A minibinder against a STAS domain-containing protein from Mesoflavibacter

Our target, a Mesoflavibacter STAS domain-containing protein or one domain of it: MALTITRDKTLFEIVGRIDTSTVKSFETHLKLMLTNLEDLTLNIDKVSKIDASGMKAIRNLYDNAISSNKKLCITGLGCKEIYEELRSK

Our starting binder, 93 residues long: DSKILKQAQKQLASVQKNAKSAKEMLSGIEKVVEEFAKKGVSKKIASDIMRIIRLILRLNVARIAKDLGLSEKEAFEKIEKDLERYEKIFAAN

Backbone model:
Amino acid sequence: MALTITRDKTLFEIVGRIDTSTVKSFETHLKLMLTNLEDLTLNIDKVSKIDASGMKAIRNLYDNAISSNKKLCITGLGCKEIYEELRSK
Amino acid sequence: DSKILKQAQKQLASVQKNAKSAKEMLSGIEKVVEEFAKKGVSKKIASDIMRIIRLILRLNVARIAKDLGLSEKEAFEKIEKDLERYEKIFAAN
Repeated sequence: MALTITRDKTLFEIVGRIDTSTVKSFETHLKLMLTNLEDLTLNIDKVSKIDASGMKAIRNLYDNAISSNKKLCITGLGCKEIYEELRSK
Repeated sequence: DSKILKQAQKQLASVQKNAKSAKEMLSGIEKVVEEFAKKGVSKKIASDIMRIIRLILRLNVARIAKDLGLSEKEAFEKIEKDLERYEKIFAAN
């Protein structure tokens, strides 16, 4: 349905949708966290839906981490759409 | 079973967090592949592990390119070759 991000230290559990309706909130929140942390881990196990805009937002976070010399990690199996969007890139 | 997949997820997360370079990350991922292939995991579990590894590697193309002195095209091609090799390691066990 909507997007919820829960945090445990540097681990961020992403729950819900990462699509055009939520992607700005997702990217803004995590970019802010990345400015304040040296590393950040995204758990995608509970992502229910993602589209091209959501995948681009994750890629933008990775680019930001590289340019700011920070570590961004990803864990979890993720939903089917994540892997479908990887093929289109 | 799902317990084995969660163990692989935890190890893959640790590899990413602890690696000081893309080279160390790639070496760590290969060790995870070898470990779980030796365990004789089901085709389903192997496929799920490979999906996770593909995501990790595809999101790190730019980091791999930078650390290994490759173009992003070259890094992508390396990642695809590594993924193909890992699939063969699982199939051989």

The site combines a largely hydrophobic patch with the edge of a strand. From the binder's third helix, L55 lies against target I74, I82 and L86, and L59 against target I58, Y62 and I74. On either side, binder D48, R51 and I52 cover target L77, and binder R63 reaches target I66. Binder Q16, K17 and A19, in and just after the first helix, hydrogen-bond through their backbones to target K71.

All the structures and outcomes here are computed, with binding judged from predicted complexes rather than measured. Each design mutates the best one so far, which we call the working design.

Once D48R+R54K+R63K is introduced, the predicted interaction weakens sharply. Binder R48 still rests on target L77, and K54 gains a hydrogen bond to target Y83, but K63 lets go of target I66. That loss may matter, though we cannot separate the mutations. We keep the starting binder.

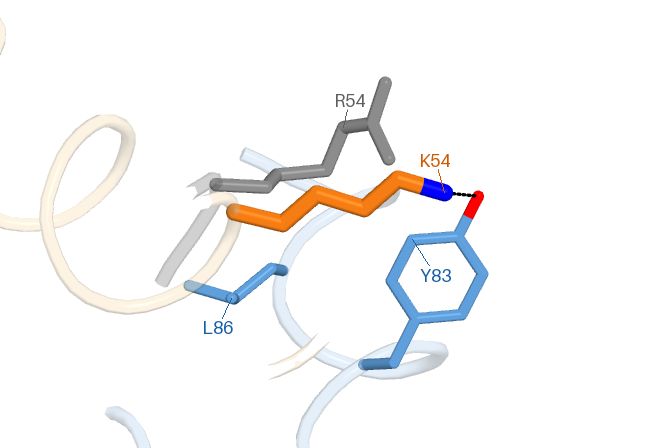
Binder R54K, with the old side chain in gray, the new one in orange, and target Y83 and L86 in blue. Each close-up shows one of several predicted models, with close polar atoms joined by dashes; only those that persist from model to model count as bonds in the text.

The Q16K+L55V+I56S variant is predicted to bind far less tightly than the working design. It has no reliable placement, so we reason from the old contacts. Binder Q16 bonded to the backbone of target I74, and shrinking L55 and I56 probably withdraws hydrophobic surface from the same area.

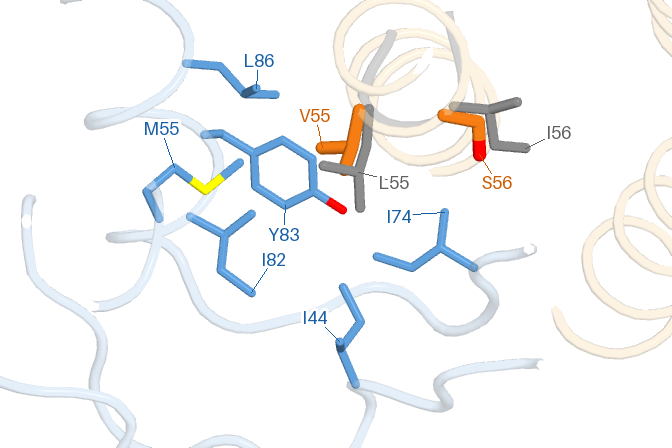
Binder L55V and I56S, overlaid on the earlier pose, with target I74, I82 and L86.

With Q9N, predicted binding goes up. The binder's glutamine only grazed the target, whereas asparagine hydrogen-bonds to target T75 and the backbone of G76. The same amide on a side chain one carbon shorter seems better placed to meet the end of the strand. This becomes the working design.

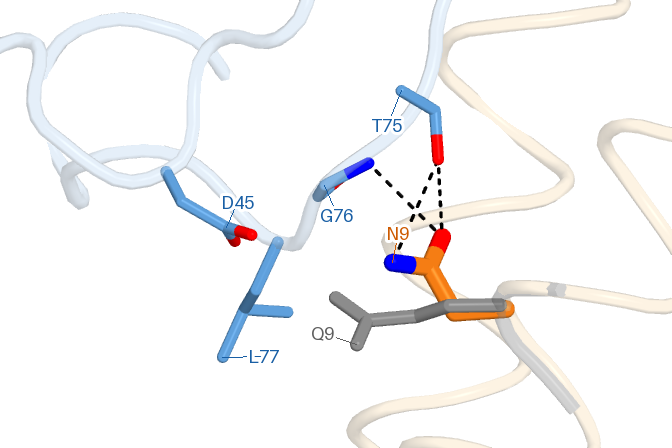
Binder Q9N beside target D45, T75, G76 and L77.

Put simply, K17W+N18D+R51V makes the binder stick far less tightly in the prediction. No convincing complex emerges. Valine probably cannot reach across target L77 and Y83 as binder R51 did, but the mutations near target K71 could also contribute.

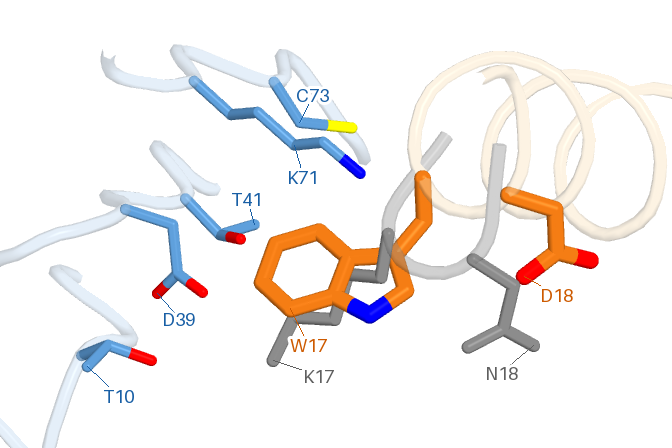
Binder K17W and N18D near target D39, K71 and C73.

Once we introduce K17S+D48V+L59W, the modelled interaction becomes much weaker. The binder's position is now uncertain. Its L59 fitted among target I58, Y62 and I74, and tryptophan's double ring may be too large there, although this design does not isolate it.

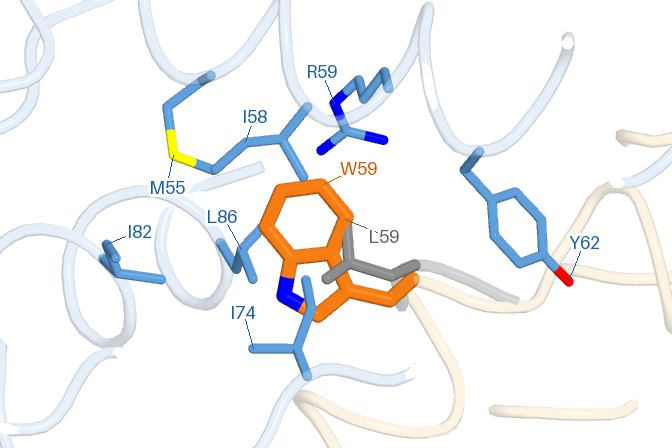
Binder L59W among target I58, Y62 and I74.

The A19E+I56L+A62K variant is expected to bind much less tightly than the working design. Binder E19 keeps the backbone bond to target K71, L56 still only brushes target I74, and K62 gains a salt bridge to target D63. Meanwhile, binder R51 comes off target L77, and binder L55 off target I74. The new charge pair apparently cannot make up for the lost packing.

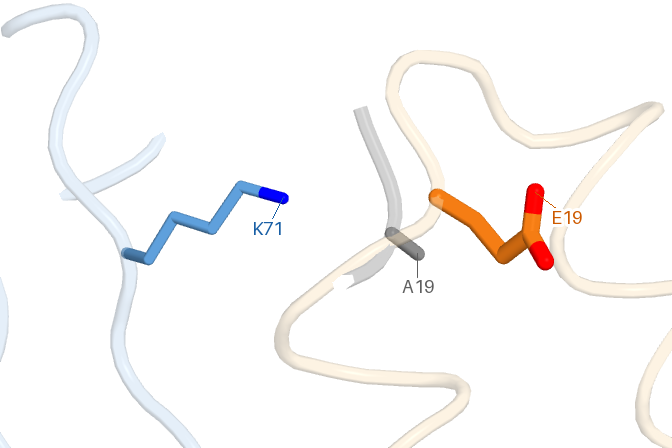
Binder A19E next to target K71.

For K17Y, computed binding goes down. The tyrosine keeps the backbone bond to target K71 and leans on target D39, while binder N9 settles against target G76. However, binder Q16 loses its own backbone bond to target K71, which suggests that accommodating this ring shifts the first helix.

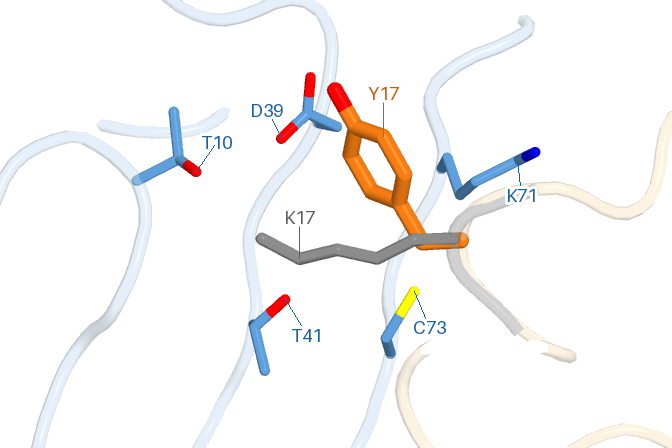
Binder K17Y with target T10, D39 and K71.

In short, Q16N+N18Q+R63K is predicted to loosen the binder's hold greatly. There is no dependable pose to inspect. Shortening glutamine helped at binder position 9, but Q16 already reached the backbone of target I74, so asparagine may fall short. R63K could also cost the contact with target I66.

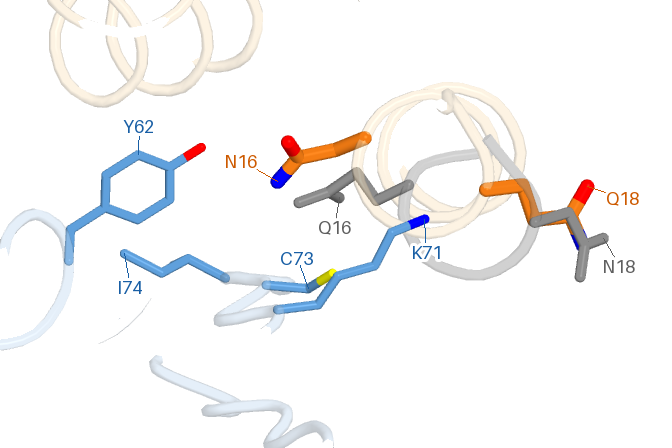
Binder Q16N and N18Q near target K71, C73 and I74.

Once K17H is introduced, the predicted interaction stays about the same. Histidine bonds to target K71 through its backbone, just as lysine did, and such a bond needs no particular side chain. With no clear gain, the working design keeps K17.

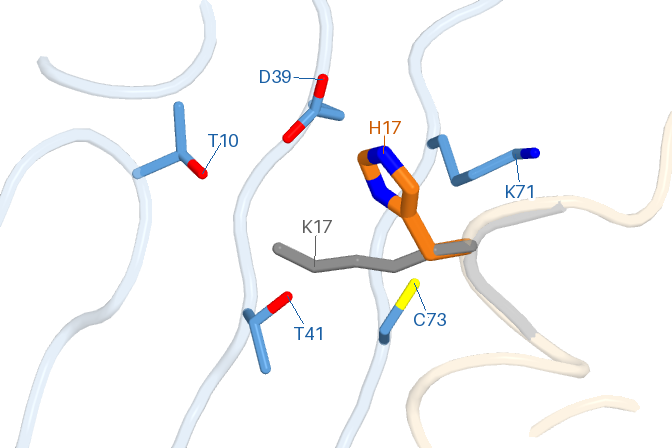
Binder K17H beside target D39, T41 and K71.

The R51G variant is modelled as binding less tightly than the working design. Arginine lay against target L77 and Y83, while glycine, having no side chain, scarcely reaches Y83. Added packing between binder N9 and target G76 apparently does not compensate.

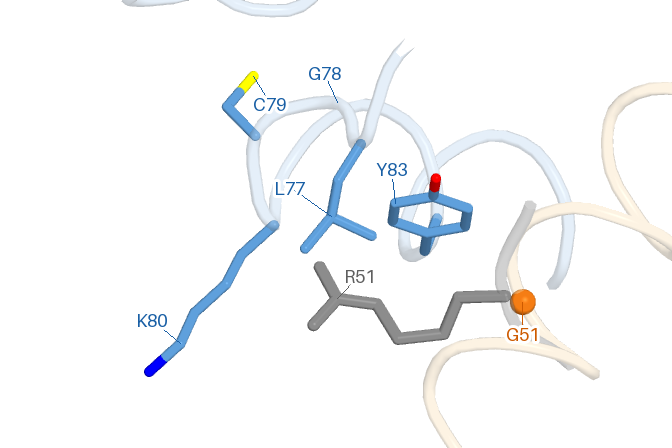
Binder R51G near target L77, G78 and Y83.

With N9M+A13L+L55K, predicted binding drops steeply. The complex cannot be placed with confidence, but chemistry suggests reasons. Methionine lacks the amide that binder N9 offered to target T75 and G76, and lysine brings a charge toward the hydrophobic target residues I44, I74, I82 and L86.

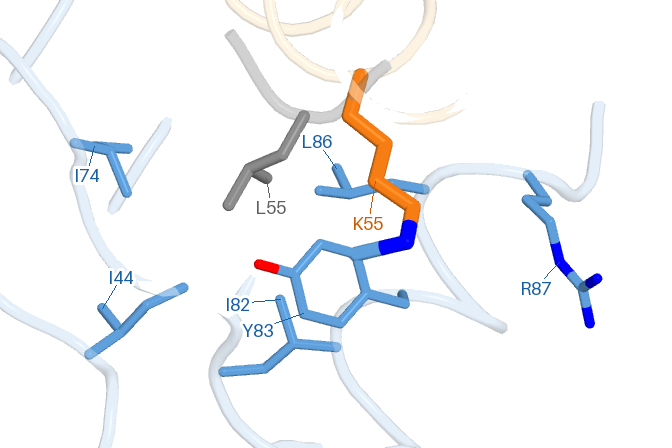
Binder L55K among target I44, I74, I82 and L86.

Put simply, K17S leaves the binder sticking about as before in the prediction. Serine also preserves the backbone bond to target K71, so lysine seems dispensable here. That points toward D48V or L59W as the trouble in K17S+D48V+L59W. The working design still carries only Q9N.

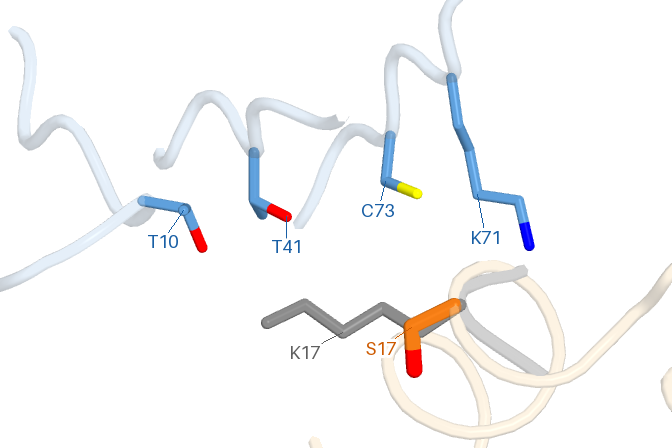
Binder K17S with target T41, K71 and C73.

Once A13Q+Q16R+A19Q is in place, the computed interaction weakens greatly. No trustworthy arrangement appears. Binder A13 sat near target T75, and Q16 against target C73 and I74, so longer side chains may crowd the strand.

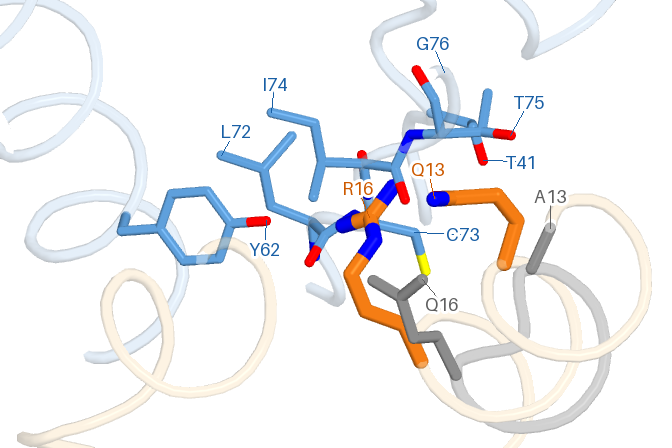
Binder Q16R and A13Q, overlaid on the earlier pose, with target C73, I74 and T75.

The R54E+I56E+R63L variant is predicted to bind far less tightly than the working design. Binder E54 gains a salt bridge to target R87, but E56 puts a charge near target I74, and L63 only skims target I66. Despite other new contacts, hydrogen bonds disappear from binder Q16, K17 and R58 to target I74, K71 and L86, respectively. Again, a new salt bridge comes with a disturbed interface.

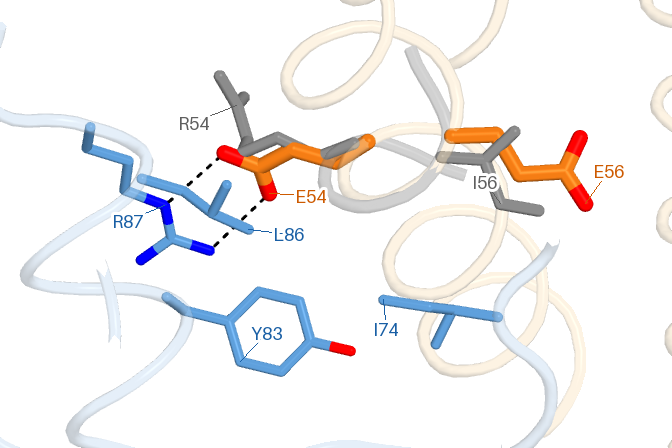
Binder R54E and I56E near target I74, L86 and R87.

For A13K+Q16E+L59A, modelled binding falls a long way. Without a credible pose, we can only infer why. Glutamate cannot donate a hydrogen bond to the backbone of target I74 as glutamine can, and alanine would leave target I58 and Y62 largely uncovered.

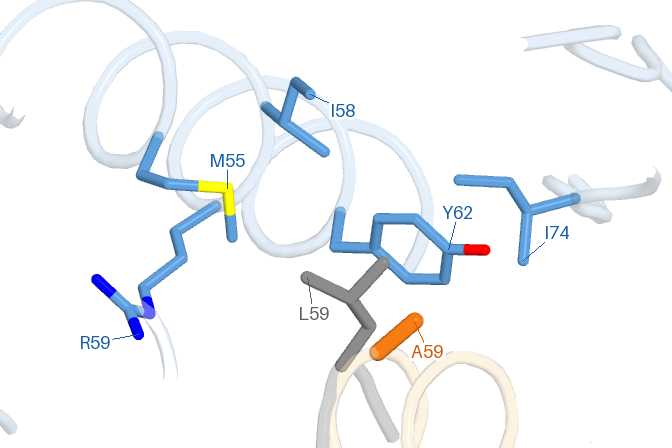
Binder L59A, overlaid on the earlier pose, with target I58, Y62 and I74.

In plain terms, L55W is expected to make the binder stick far less tightly. This mutation alone leaves it without a reliable placement. Leucine nestled among target I44, I74, I82 and L86, and tryptophan, although hydrophobic, is probably too bulky for that space.

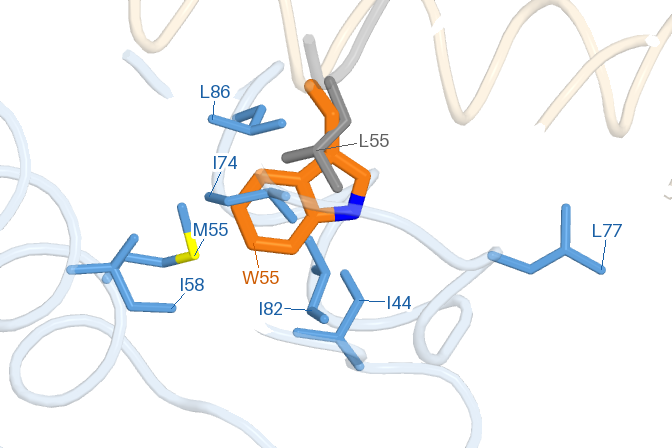
Binder L55W among target I44, I74, I82 and L86.

Once R51G+L59F+R63Y is introduced, the predicted interaction strengthens. Binder F59 keeps leucine's contacts with target I58, Y62 and I74 and extends to target M55 and R59. Binder Y63 takes over the packing against target I66, and G51 makes a backbone hydrogen bond to target Y83. Nearby, binder L55 trades target I74 and L86 for Y83, while binder I56 moves onto target I74. Binder N9 loses its bond to target T75.

Since R51G alone lowered predicted binding, the aromatic residues plausibly supply the gain, although glycine may behave differently in their company. All three mutations enter the working design.

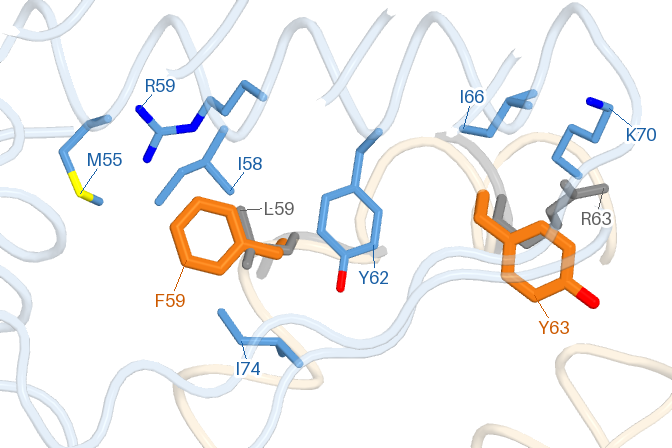
Binder L59F and R63Y with target M55, I58, R59, Y62 and I66.

The D48N+R54Q+K66P variant is computed to bind much less tightly than this working design. Its position on the target is unresolved. Binder K66 hardly met the target, but proline could disrupt the third helix, and D48N alters a residue that rested on target L77.

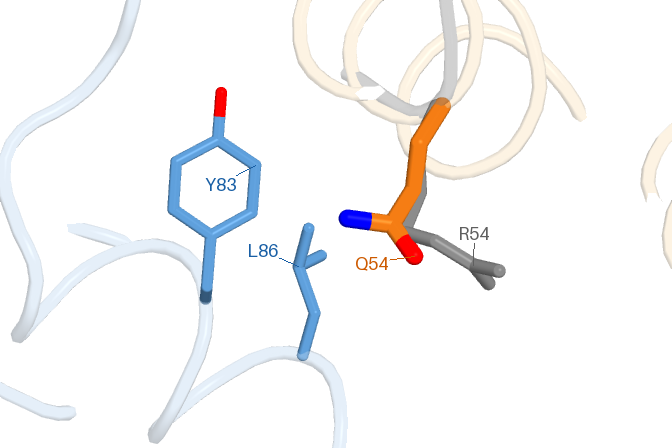
Binder R54Q, overlaid on the earlier pose, with target Y83 and L86.

With N9T+N18K+R54A, predicted binding goes down sharply. Binder T9 touches target G76 without asparagine's hydrogen bond, K18 remains peripheral, and A54 makes no lasting contact. Although binder L5 picks up target L77, binder D48, G51 and I52 lose contacts with target L77, Y83 and G76, respectively. This end of the interface appears to loosen, and we leave these mutations behind.

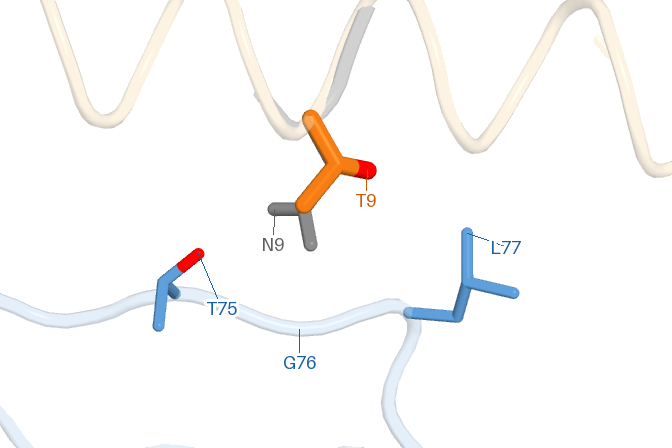
Binder N9T, with the old binder overlaid on the new pose, beside target T75, G76 and L77.

The best design overall is therefore Q9N+R51G+L59F+R63Y. Its interface is confidently modelled, and it is predicted to bind far better than the starting binder.

Its sequence: DSKILKQANKQLASVQKNAKSAKEMLSGIEKVVEEFAKKGVSKKIASDIMGIIRLILRFNVAYIAKDLGLSEKEAFEKIEKDLERYEKIFAAN

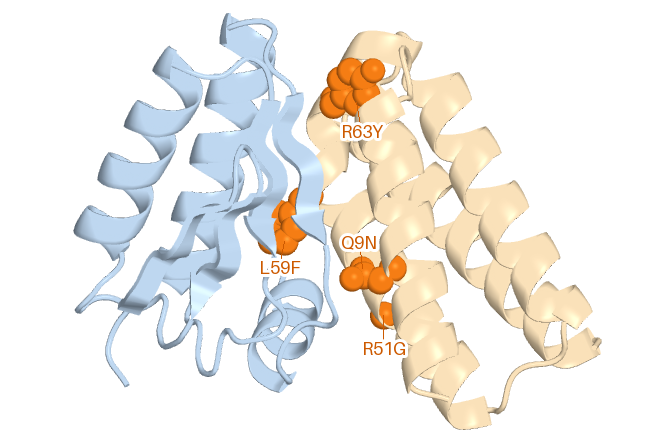
The whole final complex, with the target in pale blue, the binder in pale orange, and side chains that differ from the start as orange spheres.

So what does this target want from a binder? The predictions favor a hydrophobic face on the third helix, sized to fit: leucine at 55 against target I44, I82 and Y83, isoleucines at 52 and 56 against target L77 and I74, and phenylalanine at 59 against target M55, I58 and Y62. The support for that phenylalanine, for tyrosine at 63 and for glycine at 51 comes only as a set.

Along the target's strand, they favor amides that reach the backbone, with binder N9 meeting target G76 and binder Q16 meeting target I74, although Q16 was never mutated alone. Binder position 17 seems to work mainly through its backbone. Its lysine can pair with target D39, but histidine and serine do about as well, while tyrosine does worse.

The predictions argue directly against tryptophan at binder position 55. Less directly, through combined mutations, they discourage charges at 55 or 56, alanine or tryptophan at 59, proline in the third helix, and salt bridges gained at the expense of existing packing and backbone hydrogen bonds.